# Fitting a minibinder to a CopG family regulator

A protein surface that mixes oily side chains with charged ones poses a chemical problem. Covering the oily parts releases water, which is favorable, but covering a charge is costly unless something replaces the water around it. Our target, a bacterial CopG family transcriptional regulator, presents such a mixture to a helical minibinder of 77 residues.

Target sequence: MATTPFSFRIDTDTKAKLEEWAVRENRSASSLAQLAIDEYLDQKAYKRECILQALDEAKKGVFISENAMDAWVDSWGTDNELPAPDPDIFPDKSAA

Starting binder: SIFFDPLKDLLQILMINMSKSSLRALYNKVKEAFRDGDKDELREALKELLEVLEDGYPDDDDIDEVAEEMREFIESL

Modelled complex:
């Protein structure tokens, strides 16, 4: 993909830290800045995706059982942390 | 009714910047309030979760949107 110039002013202490880490990692300061910006934008996109999913799930009536939530939460801080559960209770279309 | 549907996603958002032990405490408070069936207790626990969410992401328009939707849910209880 094409690149475009982008300039901004940063705090002198922040620039010094960026340059120090760039030397430690054997890469340019601009390469490290690009990586940090990409990671920040990826995190914001992930957060927004979670938000949109929460709003959508509230409207659709899709649920996660208490047992699945408990298992996930109980795994936090252990050697075997579980991934976040998928919804496991769906609208009952056969009850009618 | 709806049980825990958006809670997982809110916990994932909070986990980005918050310790898992603190999140476990919030989850347990919401869960116990829900099990007790006391609407005032449930409202208080959900408000606490929303305050933690907003404090963790100040000046974030997306967080403001989801918090507003959850406050509407709380008012409907």
């Amino acid at each position: 993909m094409a690149t475009t110039p982008f300039s901004f002013r940063i705090d002198t202490d922040t620039k010094a830290k960026l340059e120090e880490w760039a030397v430690r990692e054997n890469r340019s300061a601009s390469s490290l800045a690009q990586l940090a910006i990409d990671e920040y934008l990826d995190q914001k996109a992930y957060k927004r995706e979670c938000i949109l999913q929460a709003l959508d799930e509230a409207k659709k009536g899709v649920f996660i059982s208490e047992n699945a939530m408990d298992a996930w939460v109980d795994s936090w801080g252990t050697d075997n942390e579980l991934p976040a559960p998928d919804p496991d209770i769906f609208p009952d279309k056969s009850a009618a | 009714s709806i049980f825990f549907d958006p809670l997982k996603d809110l916990l994932q958002i909070l986990m980005i910047n918050m310790s898992k032990s603190s999140l476990r405490a919030l989850y347990n408070k919401v869960k116990e309030a829900f099990r007790d069936g006391d609407k005032d207790e449930l409202r208080e626990a959900l408000k606490e979760l929303l305050e933690v969410l907003e404090d963790g992401y100040p000046d974030d328009d997306d967080i403001d949107e989801v918090a507003e939707e959850m406050r509407e849910f709380i008012e409907s209880l």

All structures here are predicted, and each verdict on binding is computed from them rather than measured. A script chooses the replacements, always in the binder. Each design is built on and compared with the reference, the best design so far, which at first is the starting binder.

## Methionine 15 to lysine, leucine 23 to valine, lysine 31 to arginine

This design is predicted to bind better and becomes the reference. In the first helix, Lys15 gives up methionine's contact with target Trp72, keeps Trp76 and adds a salt bridge to Glu81. In the second, Val23 still meets target Trp76, while Arg31 retains the bridge to Asp70 but leaves Glu66. The added charge pair may help, though no replacement is tested alone.

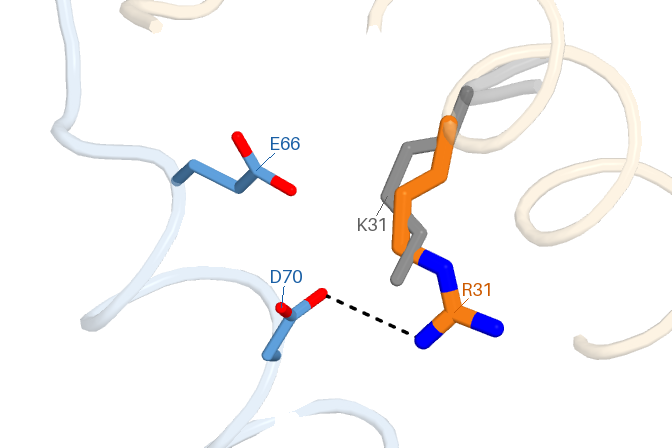
Lysine 31 to arginine near target Glu66 and Asp70, with the old side chain gray, the new one orange and target residues blue. Here and below, any dashes link polar atoms that lie close in one sampled model; the text counts only contacts that most of the models share.

## Isoleucine 2 to alanine, aspartate 5 to asparagine, tyrosine 57 to aspartate

The modelled interface deteriorates, so the reference stays. Asn5 turns a repulsion with target Glu57 into a hydrogen bond, but loses aspartate's contacts along the target's Val62 to Ile64 loop. The binder's own loop also loses its tyrosine contact with target Lys47, while Ala2 still reaches Phe63. The losses may outweigh the relief.

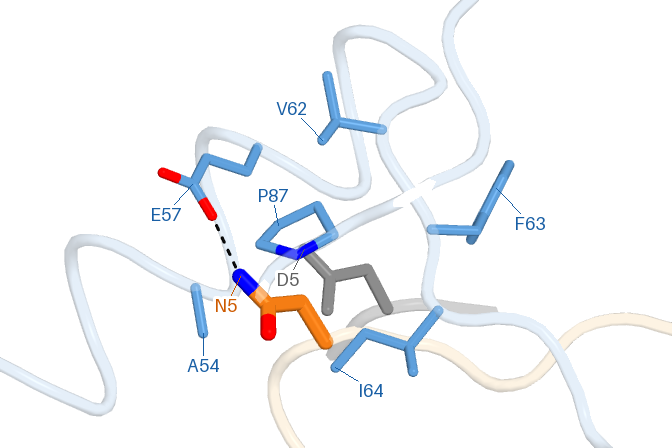
Aspartate 5 to asparagine beside target Glu57, Val62, Phe63 and Ile64.

## Lysine 8 to glutamate, phenylalanine 34 to isoleucine, valine 66 to leucine

Predicted binding is far worse, and the model cannot place the binder reliably. In the reference, Lys8 pairs with target Glu57 and lies against Ile64, Met69 and Trp72. Reversing its charge is the likeliest problem, although binder Val66, which meets target Ile51 and Leu55, could also matter.

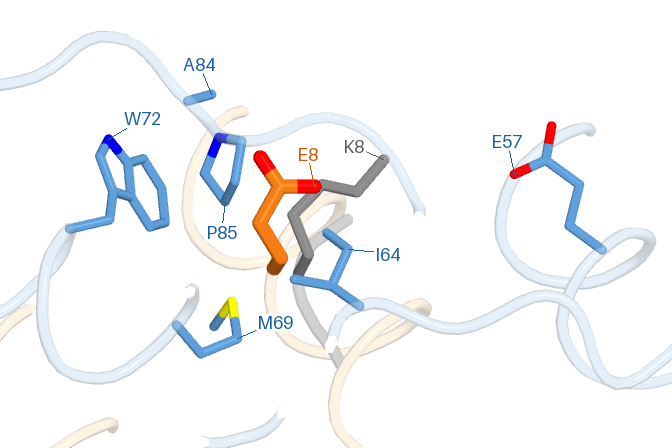
Lysine 8 to glutamate, shown with target Glu57, Ile64, Met69 and Trp72.

## Aspartate 5 to asparagine, lysine 8 to arginine, aspartate 9 to valine

The modelled interface improves, and all three replacements carry forward. The binder shifts, and Asn5 now hydrogen bonds to target Glu57 and the backbone of Val62 and Ile64. Arg8 keeps lysine's partners and adds a hydrogen bond to the backbone of target Pro85. Val9 settles against target Cys50, Ile51 and Ala54. Removing two negative charges near target Glu57 plausibly contributes.

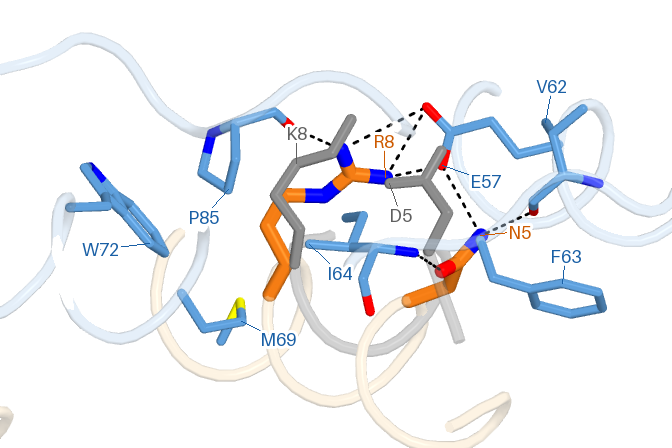
Lysine 8 to arginine and aspartate 5 to asparagine near target Glu57, Val62, Ile64 and Pro85.

## Glutamine 12 to methionine, arginine 24 to histidine, aspartate 60 to glutamate

This combination is predicted to bind much worse and is dropped. His24 hydrogen bonds to target Asp74 but loses arginine's bonds to the backbone of Val73 and Trp76, perhaps for lack of reach. Met12 loses target Cys50, while Glu60 preserves the salt bridge to Lys47.

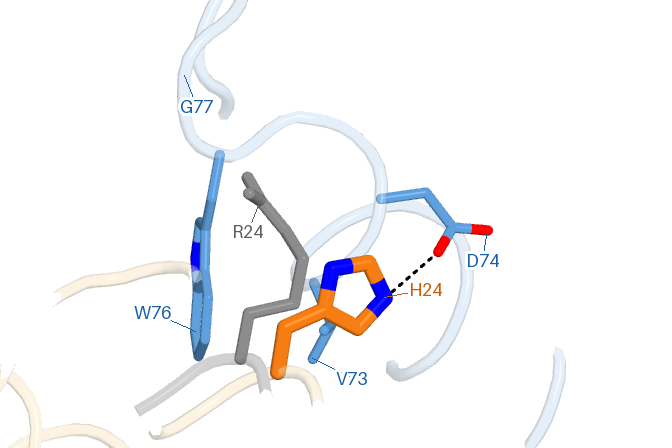
Arginine 24 to histidine beside target Val73, Asp74 and Trp76.

## Isoleucine 2 to alanine, proline 6 to leucine, leucine 49 to valine

Predicted binding is better, making this the new reference. The contacts do not explain why: Ala2 meets target Phe63 as isoleucine does, and positions 6 and 49 have no consistent target partner before or after. Replacing proline might steady the first helix.

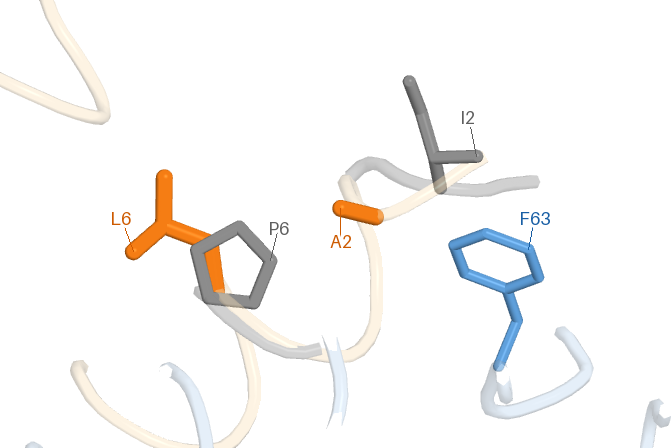
Isoleucine 2 to alanine and proline 6 to leucine, with target Phe63.

## Serine 1 to methionine, leucine 7 to phenylalanine, leucine 11 to valine

The modelled interface deteriorates sharply, and the reference stands. Phe7 still meets target Met69, Val11 still meets Trp72 and Trp76, and Met1 gains a backbone hydrogen bond with Glu66. However, binder Arg8 loses its bridge to target Glu57, suggesting that the reshaped helix face sits less well.

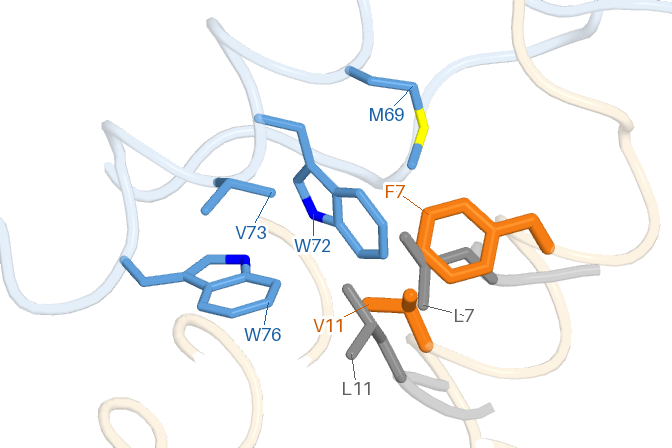
Leucine 11 to valine and leucine 7 to phenylalanine near target Met69, Trp72 and Trp76.

## Serine 1 to tryptophan, alanine 2 to isoleucine, asparagine 17 to threonine

The binder is predicted to bind far worse, so none of these is kept. Trp1 only grazes target Phe63, Ile2 adds a contact with Ala58, and Thr17 loses a faint one with Gln43. Such small differences leave the large drop unexplained.

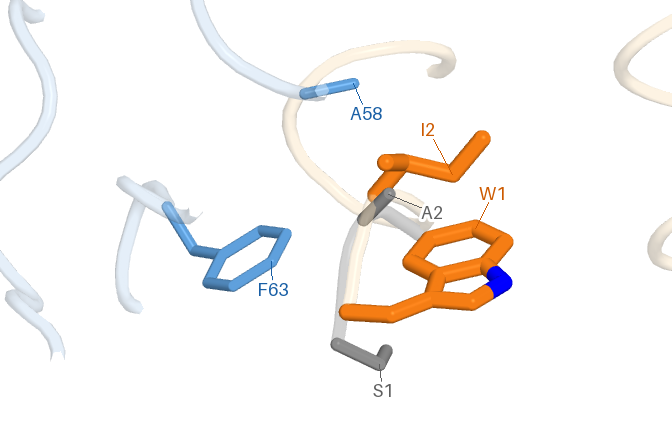
Alanine 2 to isoleucine and serine 1 to tryptophan near target Ala58 and Phe63.

## Lysine 15 to leucine, isoleucine 16 to glutamate, alanine 25 to serine

Predicted binding is worse, leaving the reference unchanged. Leu15 trades the bridge to target Glu81 for contact with Trp72. Ile16 rests against target Gln43, Tyr46 and Lys47, whereas Glu16 merely brushes Gln43, a plausible cost of putting charge in a hydrophobic position. Ser25 has no regular target partner, and binder Asn5 and Arg8 both lose their bonds to target Glu57.

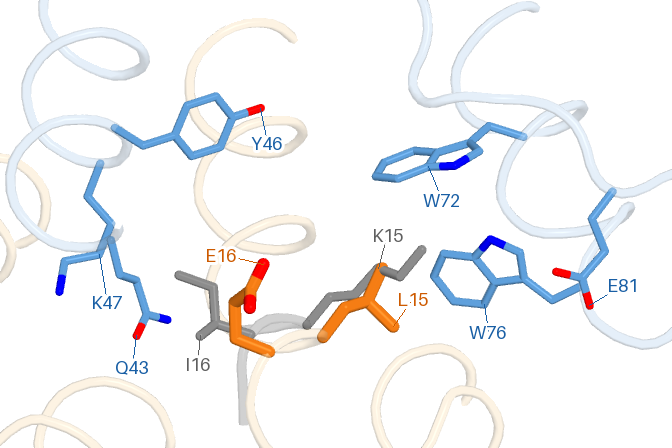
Lysine 15 to leucine and isoleucine 16 to glutamate near target Gln43, Tyr46, Lys47, Trp72 and Trp76.

## Lysine 15 to leucine, phenylalanine 34 to isoleucine

This pair is predicted to bind better and enters the reference. Leu15 again spans target Trp72 and Trp76 at the expense of the Glu81 bridge, a sensible fit between flat rings and an oily side chain. Ile34 has less contact with target Glu66 than phenylalanine does. Both replacements appear in earlier, weaker designs, so their companions there look more suspect.

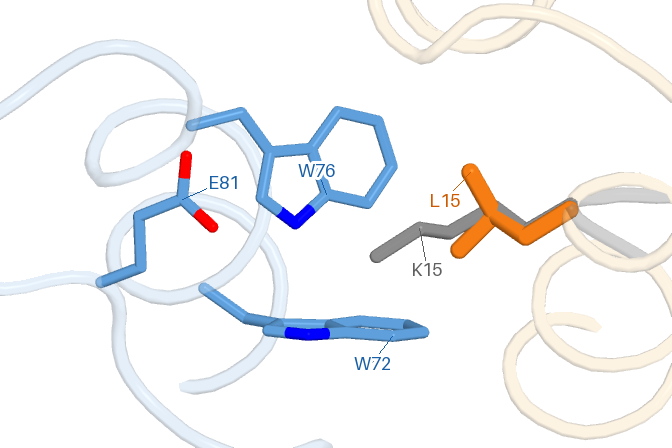
Lysine 15 to leucine beside target Trp72, Trp76 and Glu81.

## Isoleucine 16 to arginine, tyrosine 27 to histidine

The modelled interface deteriorates greatly, and both are discarded. Arg16 loses contact with target Lys47, so neither charge tried here matches isoleucine's coverage. His27 keeps tyrosine's partners, target Met69, Val73 and Asp70, though its smaller ring may cover them less well. Binder Arg35 also loses its bridge to target Asp70.

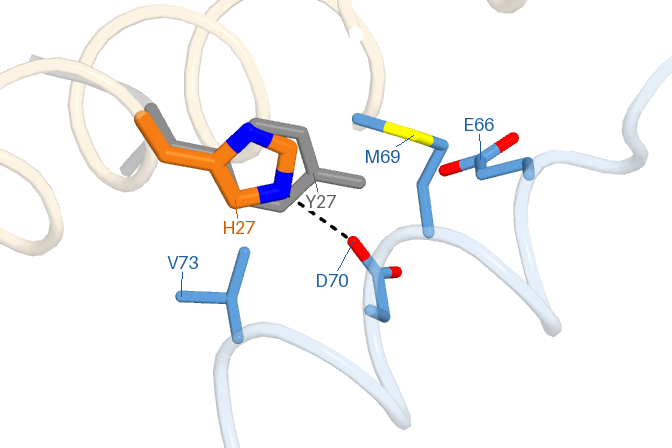
Tyrosine 27 to histidine near target Met69, Asp70 and Val73.

## Phenylalanine 4 to tyrosine, arginine 8 to lysine, valine 23 to alanine

Predicted binding falls steeply, and the reference holds. Tyr4 and Ala23 keep their partners, but Lys8 loses target Glu57 and Trp72. Lysine reaches both in earlier designs, so the loss may depend on the surrounding replacements.

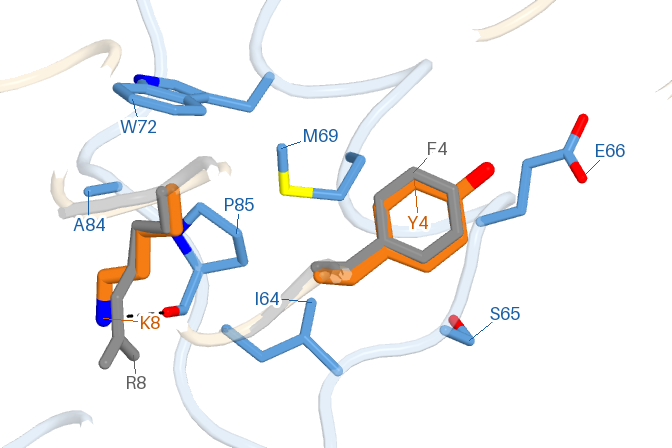
Arginine 8 to lysine and phenylalanine 4 to tyrosine near target Ile64, Glu66, Met69 and Trp72.

## Phenylalanine 4 to tryptophan, glutamine 12 to valine, aspartate 62 to valine

This design is predicted to bind far worse and is set aside. The binder moves, and Trp4, perhaps too bulky, leaves phenylalanine's place against target Ile64, Glu66 and Met69. Val12 loses target Cys50 and Ala84, and binder Val62 cannot keep the salt bridge to target Arg48. The hydrogen bonds of binder Asn5 disappear too.

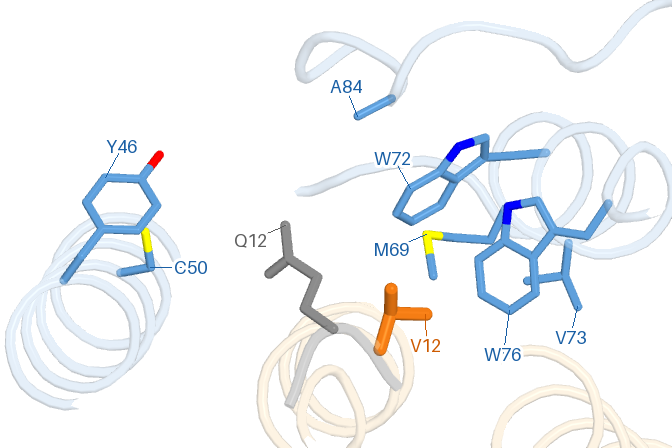
Glutamine 12 to valine, shown with target Cys50, Met69, Trp72 and Ala84.

## Phenylalanine 4 to asparagine, leucine 7 to phenylalanine, aspartate 60 to tyrosine

Again the modelled interface deteriorates severely, and nothing carries forward. None of the new side chains holds a lasting target contact. Positions 4 and 7 stop covering target Met69, and position 60 forfeits its bridge to Lys47, so hydrophobic and electrostatic losses probably combine.

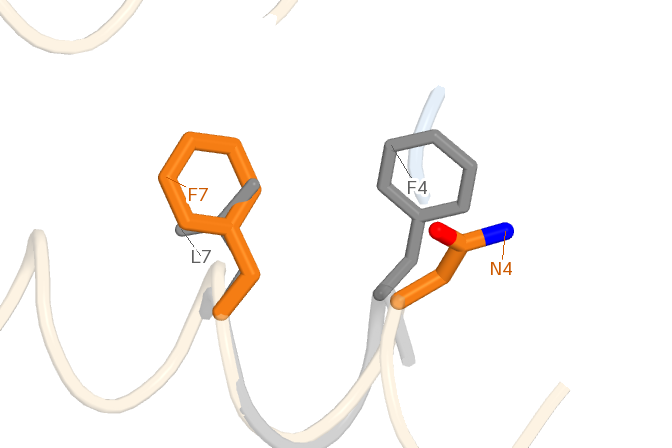
Phenylalanine 4 to asparagine and leucine 7 to phenylalanine, with the old binder overlaid on the new pose and no target residue close enough to draw.

## Arginine 8 to glutamine, asparagine 17 to threonine

Predicted binding is much worse, with no dependable binding geometry, so the reference remains. Shorter, neutral glutamine cannot reproduce arginine's salt bridge to target Glu57. That echoes the glutamate result at position 8, although Thr17 also appears in an earlier large drop and cannot be cleared.

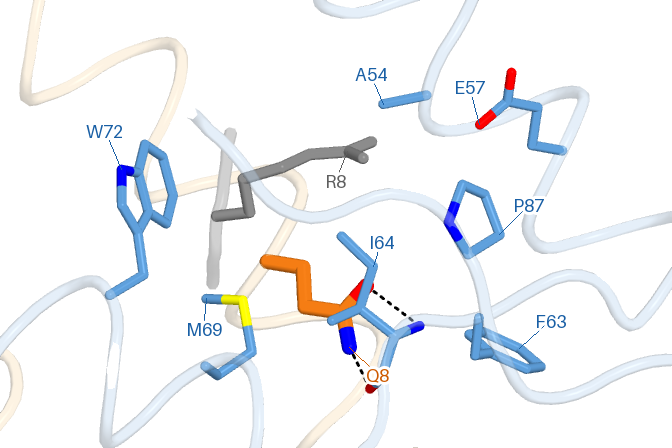
Arginine 8 to glutamine, shown with target Glu57, Ile64, Met69 and Trp72.

## Serine 1 to tyrosine, phenylalanine 4 to lysine, asparagine 5 to isoleucine

The modelled interface deteriorates heavily, and the design is rejected. The binder shifts, with Lys4 leaving the target's Met69 patch for Phe63 and Ile89, while Tyr1 only skims Phe63. Ile5 lacks the polar side chain that bonds to target Glu57 and the neighboring loop, which likely loosens this end of the helix.

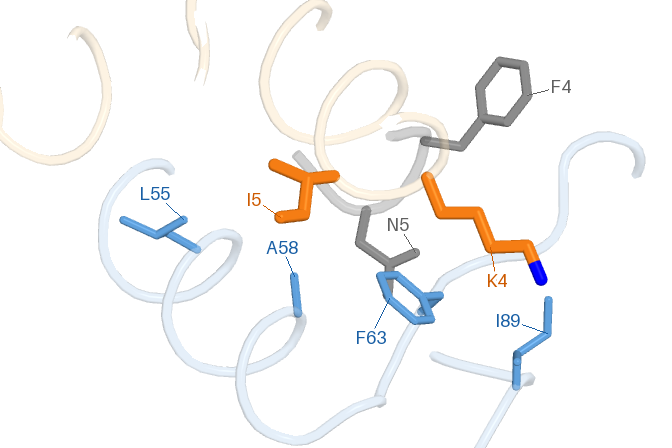
Asparagine 5 to isoleucine and phenylalanine 4 to lysine near target Ala58, Phe63 and Ile89, with the old binder overlaid on the new pose.

## What this target asks of a binder

The best design is the one that introduces Leu15 with Ile34. It is predicted to bind far better than the starting binder, with a confidently modelled interface.

Final binder: SAFFNLLRVLLQILLINMSKSSVRALYNKVREAIRDGDKDELREALKEVLEVLEDGYPDDDDIDEVAEEMREFIESL

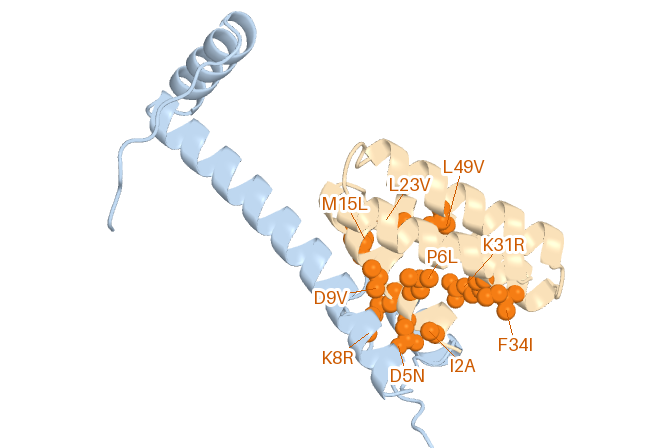
The final complex, with the target pale blue, the binder pale orange and side chains that differ from the start as orange spheres.

Because replacements arrive in groups, each preference is an inference. The predictions favor a largely hydrophobic first helix: Phe4 and Leu7 over target Met69, Leu11 and Leu15 at its tryptophans, and Val9, Ile13 and Ile16 along its Gln43 to Ile51 stretch.

Within that face, they favor a long, positive side chain at binder position 8, preferably arginine, and a neutral hydrogen bonder such as asparagine at position 5, both facing target Glu57. Binder Gln12 stays against target Cys50 and Trp72. In the second helix, Arg24 and Tyr27 combine surface contact with hydrogen bonds, and Lys20, Arg31 and Arg35 answer target Glu81, Asp70 and Asp74. Binder Asp60 and Asp62 complement target Lys47 and Arg48.

The predictions disfavor designs that place acids near target Glu57, remove the positive charge at binder position 8, put a charge at position 16 or replace Phe4, even with another aromatic residue.